Researcher: The starting design is a nanobody against an ErfK/YbiS/YcfS/YnhG family protein from Sediminispirochaeta smaragdinae.

The target is: MIMSWNRREKKLVCGNRKIPCSCIVRNELNGWRPLANKPAQDEVVRSLPENIPYMPRPFPVGRWNVGRPVPRSHPYKAPYYIPTDAFQMLPRWELDDDGGYLRETEDMVRDEDYGLHCSSSNTTLGCIRITKEKDLLWMVEKINRTLDTGEKVYLEVAA

The nanobody is: QVQLVESGGGLVQAGGSLRLSCAASGFDIEFFYMAWYRQAPGKEREWVAAISRGGRYAKYADSVKGRFTISRDNAKNTVYLQMNSLKPEDTAVYYCYVLSGDKYWGQGTQVTVSA

Co-folded model of the target and the binder:
Amino acid sequence: MIMSWNRREKKLVCGNRKIPCSCIVRNELNGWRPLANKPAQDEVVRSLPENIPYMPRPFPVGRWNVGRPVPRSHPYKAPYYIPTDAFQMLPRWELDDDGGYLRETEDMVRDEDYGLHCSSSNTTLGCIRITKEKDLLWMVEKINRTLDTGEKVYLEVAA
Amino acid sequence: QVQLVESGGGLVQAGGSLRLSCAASGFDIEFFYMAWYRQAPGKEREWVAAISRGGRYAKYADSVKGRFTISRDNAKNTVYLQMNSLKPEDTAVYYCYVLSGDKYWGQGTQVTVSA
Repeated sequence: MIMSWNRREKKLVCGNRKIPCSCIVRNELNGWRPLANKPAQDEVVRSLPENIPYMPRPFPVGRWNVGRPVPRSHPYKAPYYIPTDAFQMLPRWELDDDGGYLRETEDMVRDEDYGLHCSSSNTTLGCIRITKEKDLLWMVEKINRTLDTGEKVYLEVAA
Repeated sequence: QVQLVESGGGLVQAGGSLRLSCAASGFDIEFFYMAWYRQAPGKEREWVAAISRGGRYAKYADSVKGRFTISRDNAKNTVYLQMNSLKPEDTAVYYCYVLSGDKYWGQGTQVTVSA
């Protein structure tokens, strides 16, 4: 099964449906993805080399594998996260001592953990926000049924 | 249901080796960071190692650097911890961990290192 989304459009194609979605990216430096706002108990992800300062960008253009949706109990990201293997290379930012950003460097970081979810926030760090929970739940069921047959699921993103 | 099941623990002499396995079900580990934690008697659970989704990066607590190796086999949906040059202070229950959306822990496997 192939889902498709043009980044200039506010609807994602999944099966015979056009599903309202958005990808309005936060305009702030993020070096703590996906745990930038997490308590200290999540410090393992923060210590990985992949968690260095960068400016978030929209969901990358490409054809990406879609994984089995996982439950989420957090009220702003519930009830599911739909993971992908999407990634992109982003410039590392140089920071001052107070955590303000000074400039982009020539060093590149691999930014990962791009997926689809339903959130009450209008902005993301680059994930695709499905506007309505009922649409997310329908997508989750369709993805699960497809994967249960052994068929692959893809997300095609165009500019 | 997301589930993690550890195996491979046991009793080993100091200087010995063990390989732990963590079999995952209900989700695809290839999309998530995976980690090992441990808990010694009377102590808080502590982080041991973590590995990125594609296995490109691994990181270790200072106490295990150079002795332990985390790895993953995404096709088998399994994460490993190779433990070499074991010391008595490595004695603990070892837990597999994923933050897949919520936090999930295995039931743990006991590692006991005798002097």

How does it sit?

Modeller: All structures and binding effects here are predicted, with no assay behind them. Numbering is sequential along each chain, not an antibody scheme.

In CDR1, Phe31 rests on the target's Asn65 to Gly67 and Pro83 to Asp85, and Phe32 on target Val70, Tyr81 and Pro83. In CDR2, Arg53 forms salt bridges with target Glu112 and Asp113. In CDR3, Asp102 hydrogen-bonds to target Ser73, and Lys103 pairs with target Asp42. This is our first template, the best design so far, on which mutations are made.

Researcher: What happens with tyrosine 33 to arginine and arginine 56 to threonine?

Modeller: The predicted effect is negative, so the template stays. Position 33 trades target Leu48 and Glu50 for a salt bridge with Asp113. Thr56 removes a like charge near target Arg110 but makes no lasting contact. The pose shifts and binder Arg53 loses its packing against Asp113, so the arginines at 33 and 53 may compete.

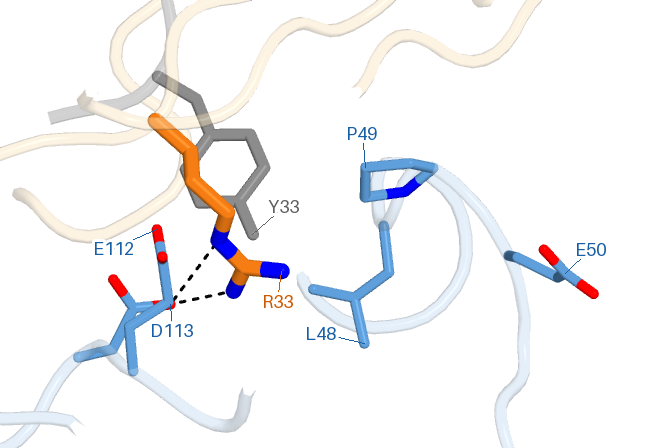
Tyrosine 33 to arginine, with the old side chain gray, the new one orange, and target residues including Leu48, Glu50 and Asp113 blue. Dashes in these pictures mark polar contacts in a single prediction; some don't hold up in repeat predictions, and the text doesn't count them.

Researcher: And phenylalanine 31 to tyrosine with serine 100 to leucine?

Modeller: Predicted affinity decreases. Leu100 reaches target Val70 and Arg72, but Tyr31 loses target Asn65, and binder Arg53 loses its salt bridge to target Asp113. Either mutation could be responsible.

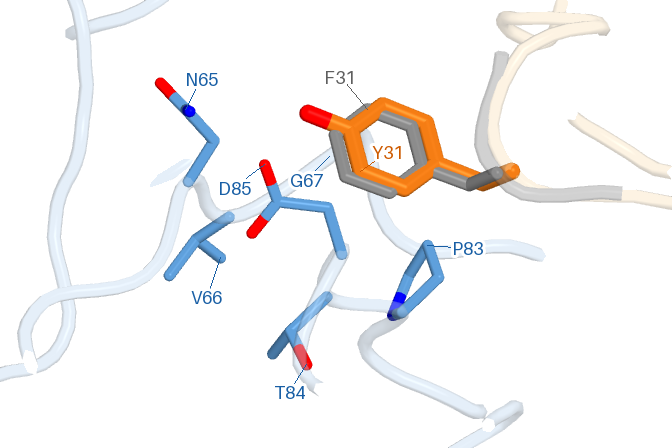
Phenylalanine 31 to tyrosine, beside target Asn65 to Gly67 and Pro83 to Asp85.

Researcher: Glycine 101 to glutamate, in CDR3?

Modeller: It is predicted to be damaging. The glycine only grazes target Pro71 and Arg72, whereas glutamate pairs with target Lys77. However, the pose shifts and binder Lys103 parts from target Asp42, which may outweigh the new salt bridge.

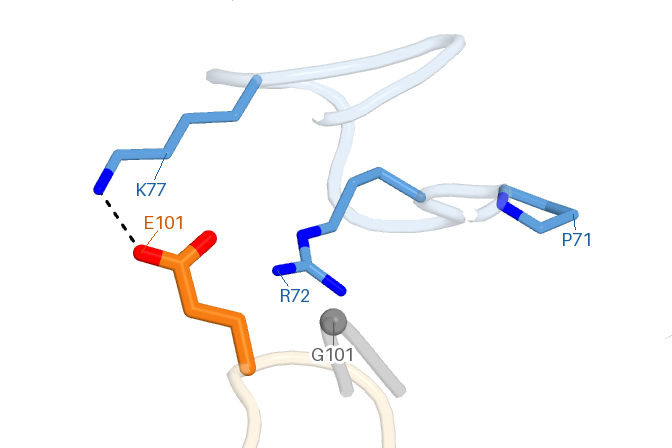
Glycine 101 to glutamate, with target Pro71, Arg72 and Lys77.

Researcher: What about tyrosine 33 to arginine, arginine 53 to glutamine, glycine 54 to serine and arginine 56 to threonine?

Modeller: Predicted affinity increases, and this variant becomes the template. Arg33 hydrogen-bonds to the target backbone at Val45 and Leu48. Gln53 replaces the old salt bridges with hydrogen bonds to target Thr84, Glu112 and Asp113. Ser54 bonds to target Arg110 and Glu112, where glycine had no stable contact, and Thr56 lies against Arg110 without repelling it. The mutations at 33 and 56 were unfavorable as a pair, so the difference lies with Gln53, Ser54 or both.

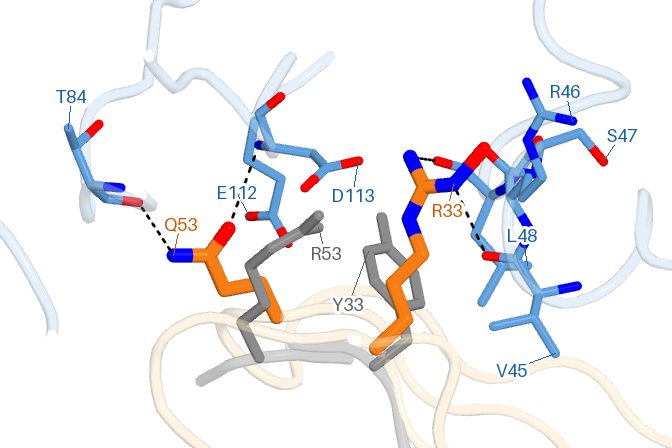
Tyrosine 33 to arginine and arginine 53 to glutamine, with target Val45, Leu48, Thr84, Glu112 and Asp113.

Researcher: Tyrosine 57 to glutamate, in CDR2?

Modeller: It is predicted to be tolerated, with no advantage, so Tyr57 stays. Glutamate gives up the tyrosine's contacts with target Pro49 and Arg110. New hydrogen bonds from binder Ser100 and Tyr104 to target Asp113 and Pro71, respectively, may compensate.

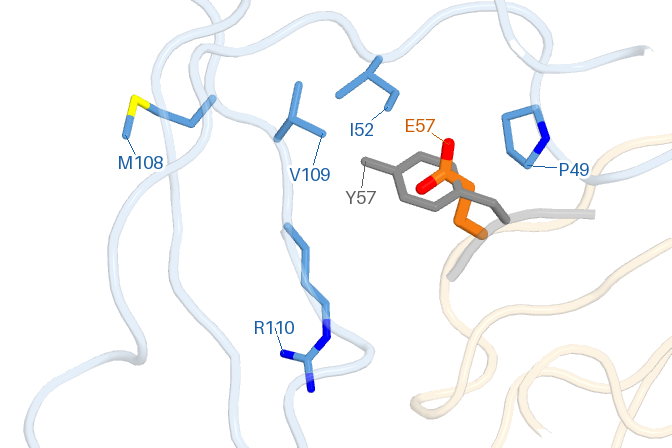
Tyrosine 57 to glutamate, near target Pro49 and Arg110.

Researcher: Phenylalanine 31 to tyrosine, glutamine 53 to serine, leucine 99 to valine and serine 100 to valine?

Modeller: The predicted effect is strongly negative. Tyr31 keeps the same neighbors and Val100 meets target Val70. But Ser53, though bonded to target Glu112, loses the backbone of Thr84 and Asp113, and Val99 withdraws from target Asp42. Shorter side chains at 53 and 99 may lack the reach, although neither mutation is isolated.

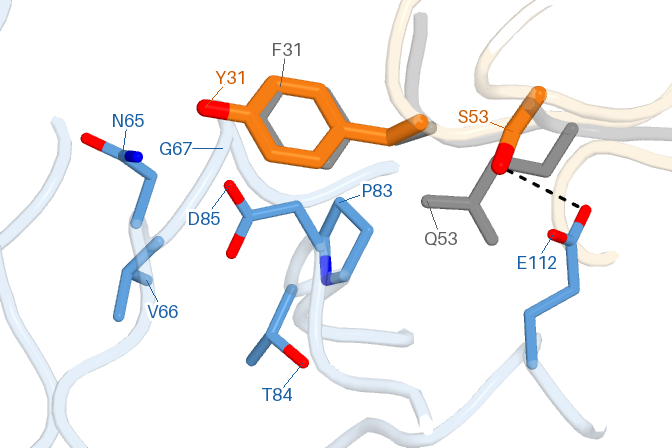
Phenylalanine 31 to tyrosine and glutamine 53 to serine, with target Pro83, Thr84 and Glu112.

Researcher: Leucine 99 to arginine?

Modeller: This is predicted to be advantageous and joins the template. Leucine merely rests against target Asp42, while arginine forms salt bridges with both Asp42 and Glu43. Matching this acidic patch seems to outweigh the closeness of the target's Arg46.

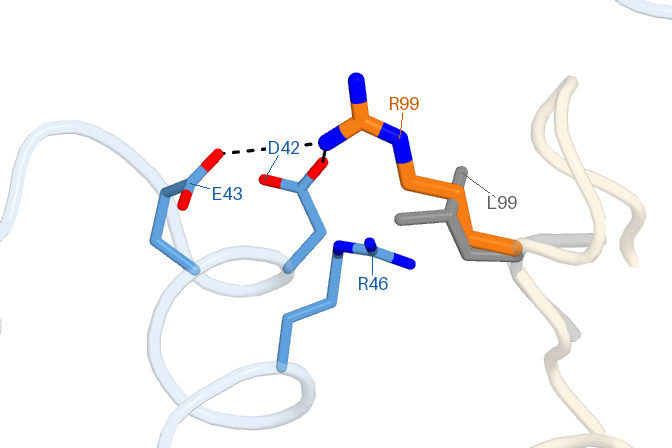
Leucine 99 to arginine, with target Asp42, Glu43 and Arg46.

Researcher: Lysine 103 to arginine?

Modeller: Predicted affinity is essentially unchanged, and the template keeps lysine. Either side chain pairs with target Asp42, suggesting that charge matters more than shape here.

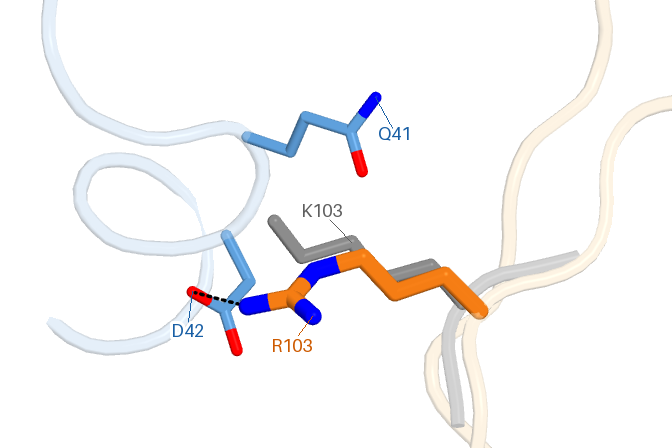
Lysine 103 to arginine, beside target Gln41 and Asp42.

Researcher: How about phenylalanine 31 to tyrosine, arginine 33 to asparagine, serine 52 to tyrosine and serine 54 to glutamate?

Modeller: Predicted affinity decreases sharply. The variant cannot be placed reliably, so only the template offers clues. There, Arg33 now pairs with target Asp113, and both serines lie by target Glu112. Removing that positive charge while adding bulk and an acid near Glu112 could all hurt.

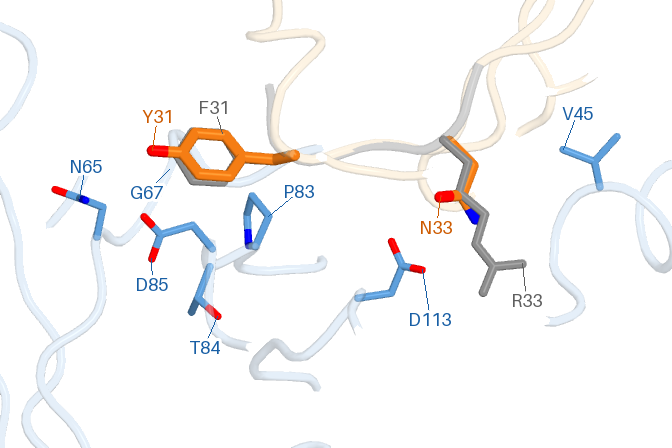
Phenylalanine 31 to tyrosine and arginine 33 to asparagine, laid onto the template's pose near target Val45, Pro83 and Asp113.

Researcher: Phenylalanine 31 to tyrosine, phenylalanine 32 to leucine, arginine 99 to tyrosine and tyrosine 104 to leucine?

Modeller: Together they are predicted to be very damaging. Leu32 keeps target Val70 but loses Tyr81 and Pro83. Tyr99 cannot form the arginine's salt bridges, and binder Lys103 also loses target Asp42. Contacts at 31 and 104 change less, so lost ring packing and charge pairing are the likelier causes.

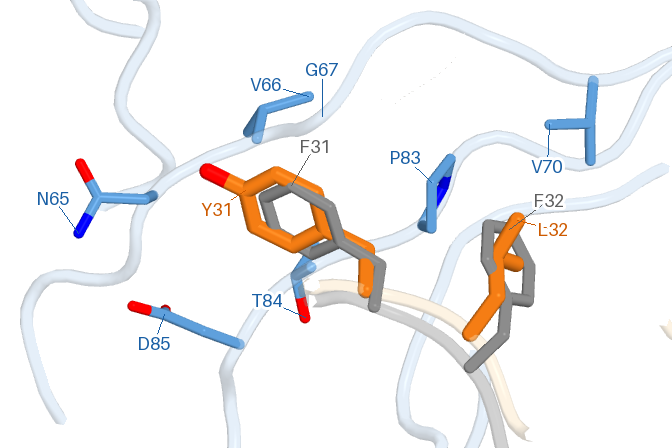
Phenylalanine 31 to tyrosine and phenylalanine 32 to leucine, with target Gly67, Val70 and Pro83.

Researcher: Serine 100 to aspartate?

Modeller: The predicted effect is negative. Aspartate keeps the contact with target Val70, and its backbone gains a hydrogen bond to target Arg72. These contacts do not explain the decline.

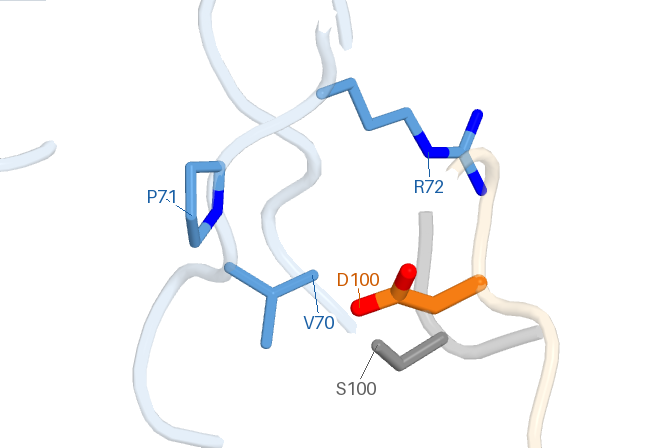
Serine 100 to aspartate, beside target Val70, Pro71 and Arg72.

Researcher: What does arginine 33 to tyrosine do?

Modeller: Predicted affinity decreases. The ring lies against target Val44, Val45, Leu48 and Asp113, but forfeits the salt bridge to Asp113 and the hydrogen bonds to the backbone of Val45 and Arg46. In this template, those polar interactions appear to be worth more than the packing.

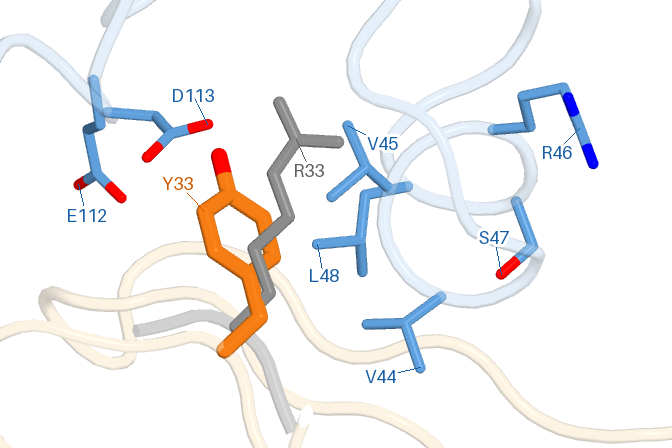
Arginine 33 to tyrosine, with target Val44 to Leu48 and Asp113.

Researcher: Phenylalanine 31 to histidine?

Modeller: It is predicted to be severely damaging. Histidine gains a hydrogen bond to the backbone of target Thr84 and loses touch with Asn65 and Val66. A smaller, more polar ring probably covers this surface less well.

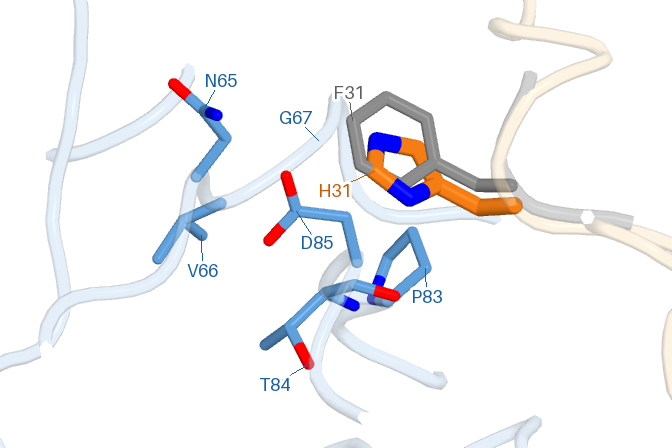
Phenylalanine 31 to histidine, with target Asn65, Val66 and Thr84.

Researcher: Phenylalanine 31 to tyrosine with threonine 56 to tyrosine?

Modeller: The predicted effect is positive, and both enter the template. Thr56 by now only brushes target Arg110, whereas Tyr56 packs against it, and aromatic rings generally suit arginine's flat, charged end. Tyr31 holds target Gly67 and Pro83 to Asp85. It loses Asn65 and Val66 as histidine does, so that loss alone is unlikely to explain histidine's result. Tyr56 is a plausible source of the gain, but the two mutations are not separated.

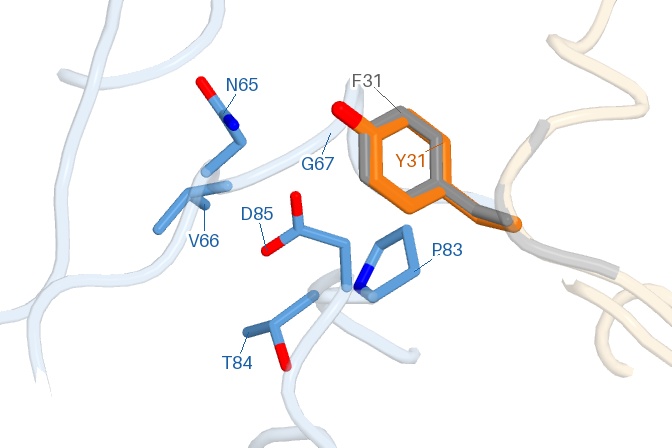
Phenylalanine 31 to tyrosine, with target Gly67 and Pro83 to Asp85.

Researcher: Phenylalanine 32 to tyrosine with arginine 33 to tyrosine?

Modeller: Predicted affinity decreases greatly, and no dependable pose emerges. Tyr33 cannot keep the salt bridge to target Asp113. A hydroxyl at 32 may also fit poorly among target Val70, Tyr81 and Pro83, but that is conjecture.

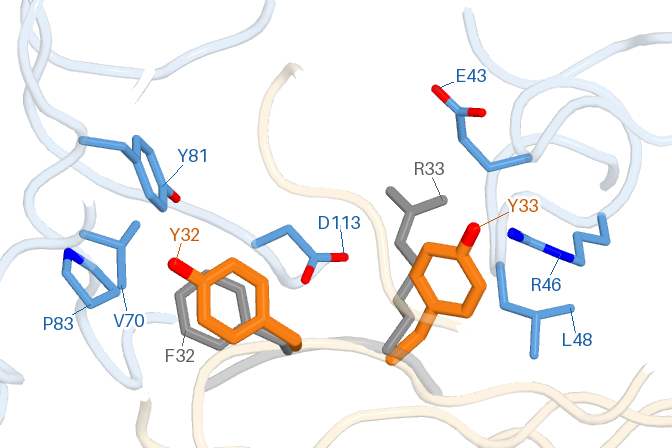
Phenylalanine 32 to tyrosine and arginine 33 to tyrosine, laid onto the template's pose near target Val70, Tyr81, Pro83 and Asp113.

Researcher: Isoleucine 51 to phenylalanine with tyrosine 57 to arginine?

Modeller: The predicted effect is strongly negative. Position 51 hardly reaches target Leu48 with either residue. Arg57 loses target Pro49 and Arg110, but glutamate lost them too and was tolerated. The cause may instead be positive charge near Arg110, or the bulk of Phe51 disturbing CDR2.

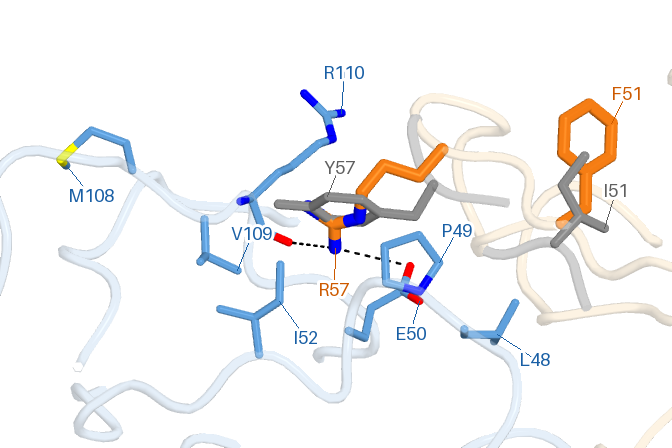
Isoleucine 51 to phenylalanine and tyrosine 57 to arginine, with target Leu48, Pro49 and Arg110.

Researcher: Tyrosine 31 to threonine?

Modeller: That is predicted to be highly damaging, and it leaves the pose uncertain. A short, branched side chain presumably cannot replace the ring across target Gly67 and Pro83 to Asp85.

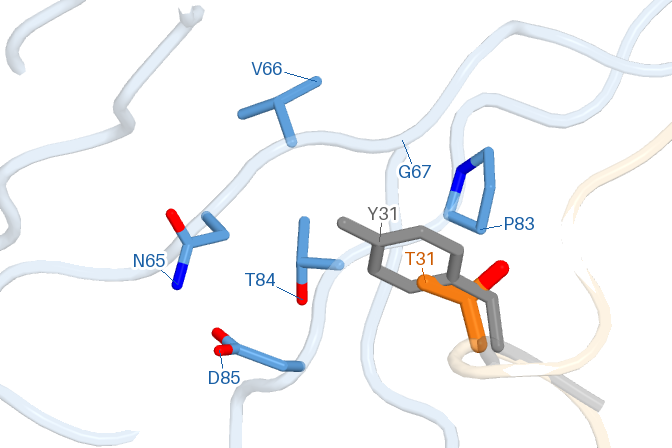
Tyrosine 31 to threonine, with target Gly67 and Pro83 to Asp85.

Researcher: Which design is best overall?

Modeller: The template carrying Tyr31, Arg33, Gln53, Ser54, Tyr56 and Arg99. It is predicted to be far better than the start, and its interface is modelled with confidence.

Its sequence is: QVQLVESGGGLVQAGGSLRLSCAASGFDIEYFRMAWYRQAPGKEREWVAAISQSGYYAKYADSVKGRFTISRDNAKNTVYLQMNSLKPEDTAVYYCYVRSGDKYWGQGTQVTVSA

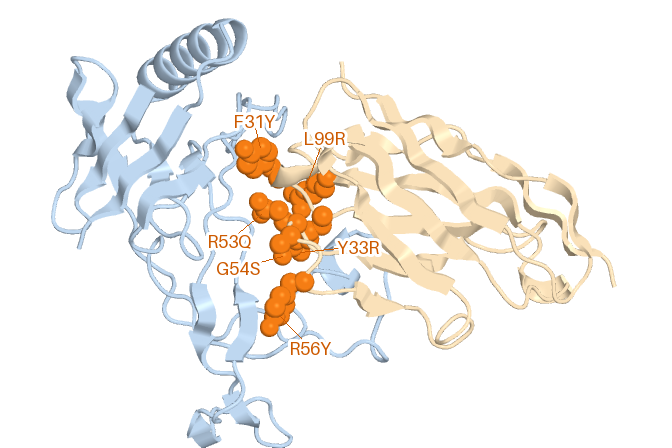
The whole final complex, with the target pale blue, the binder pale orange, and side chains that differ from the start as orange spheres.

Researcher: What does this target want from a binder?

Modeller: The predictions favor a large aromatic ring at binder position 31, phenylalanine or tyrosine, against target Gly67 and Pro83 to Asp85. They also support keeping Phe32 beside it, though that residue changes only alongside others.

They favor positive charges facing the target's acids: Arg33 at Asp113, and Arg99 plus lysine or arginine at 103 by Asp42 and Glu43. In CDR2, the preferred combination is neutral, with Gln53 and Ser54 hydrogen-bonding around target Glu112, and Tyr56 against target Arg110.

They argue against histidine or threonine at 31, aspartate at 100 and glutamate at 101. Less certainly, they disfavor keeping Arg53 alongside Arg33, adding bulk at 51 or 52, and placing like charges near target Arg110 or Glu112.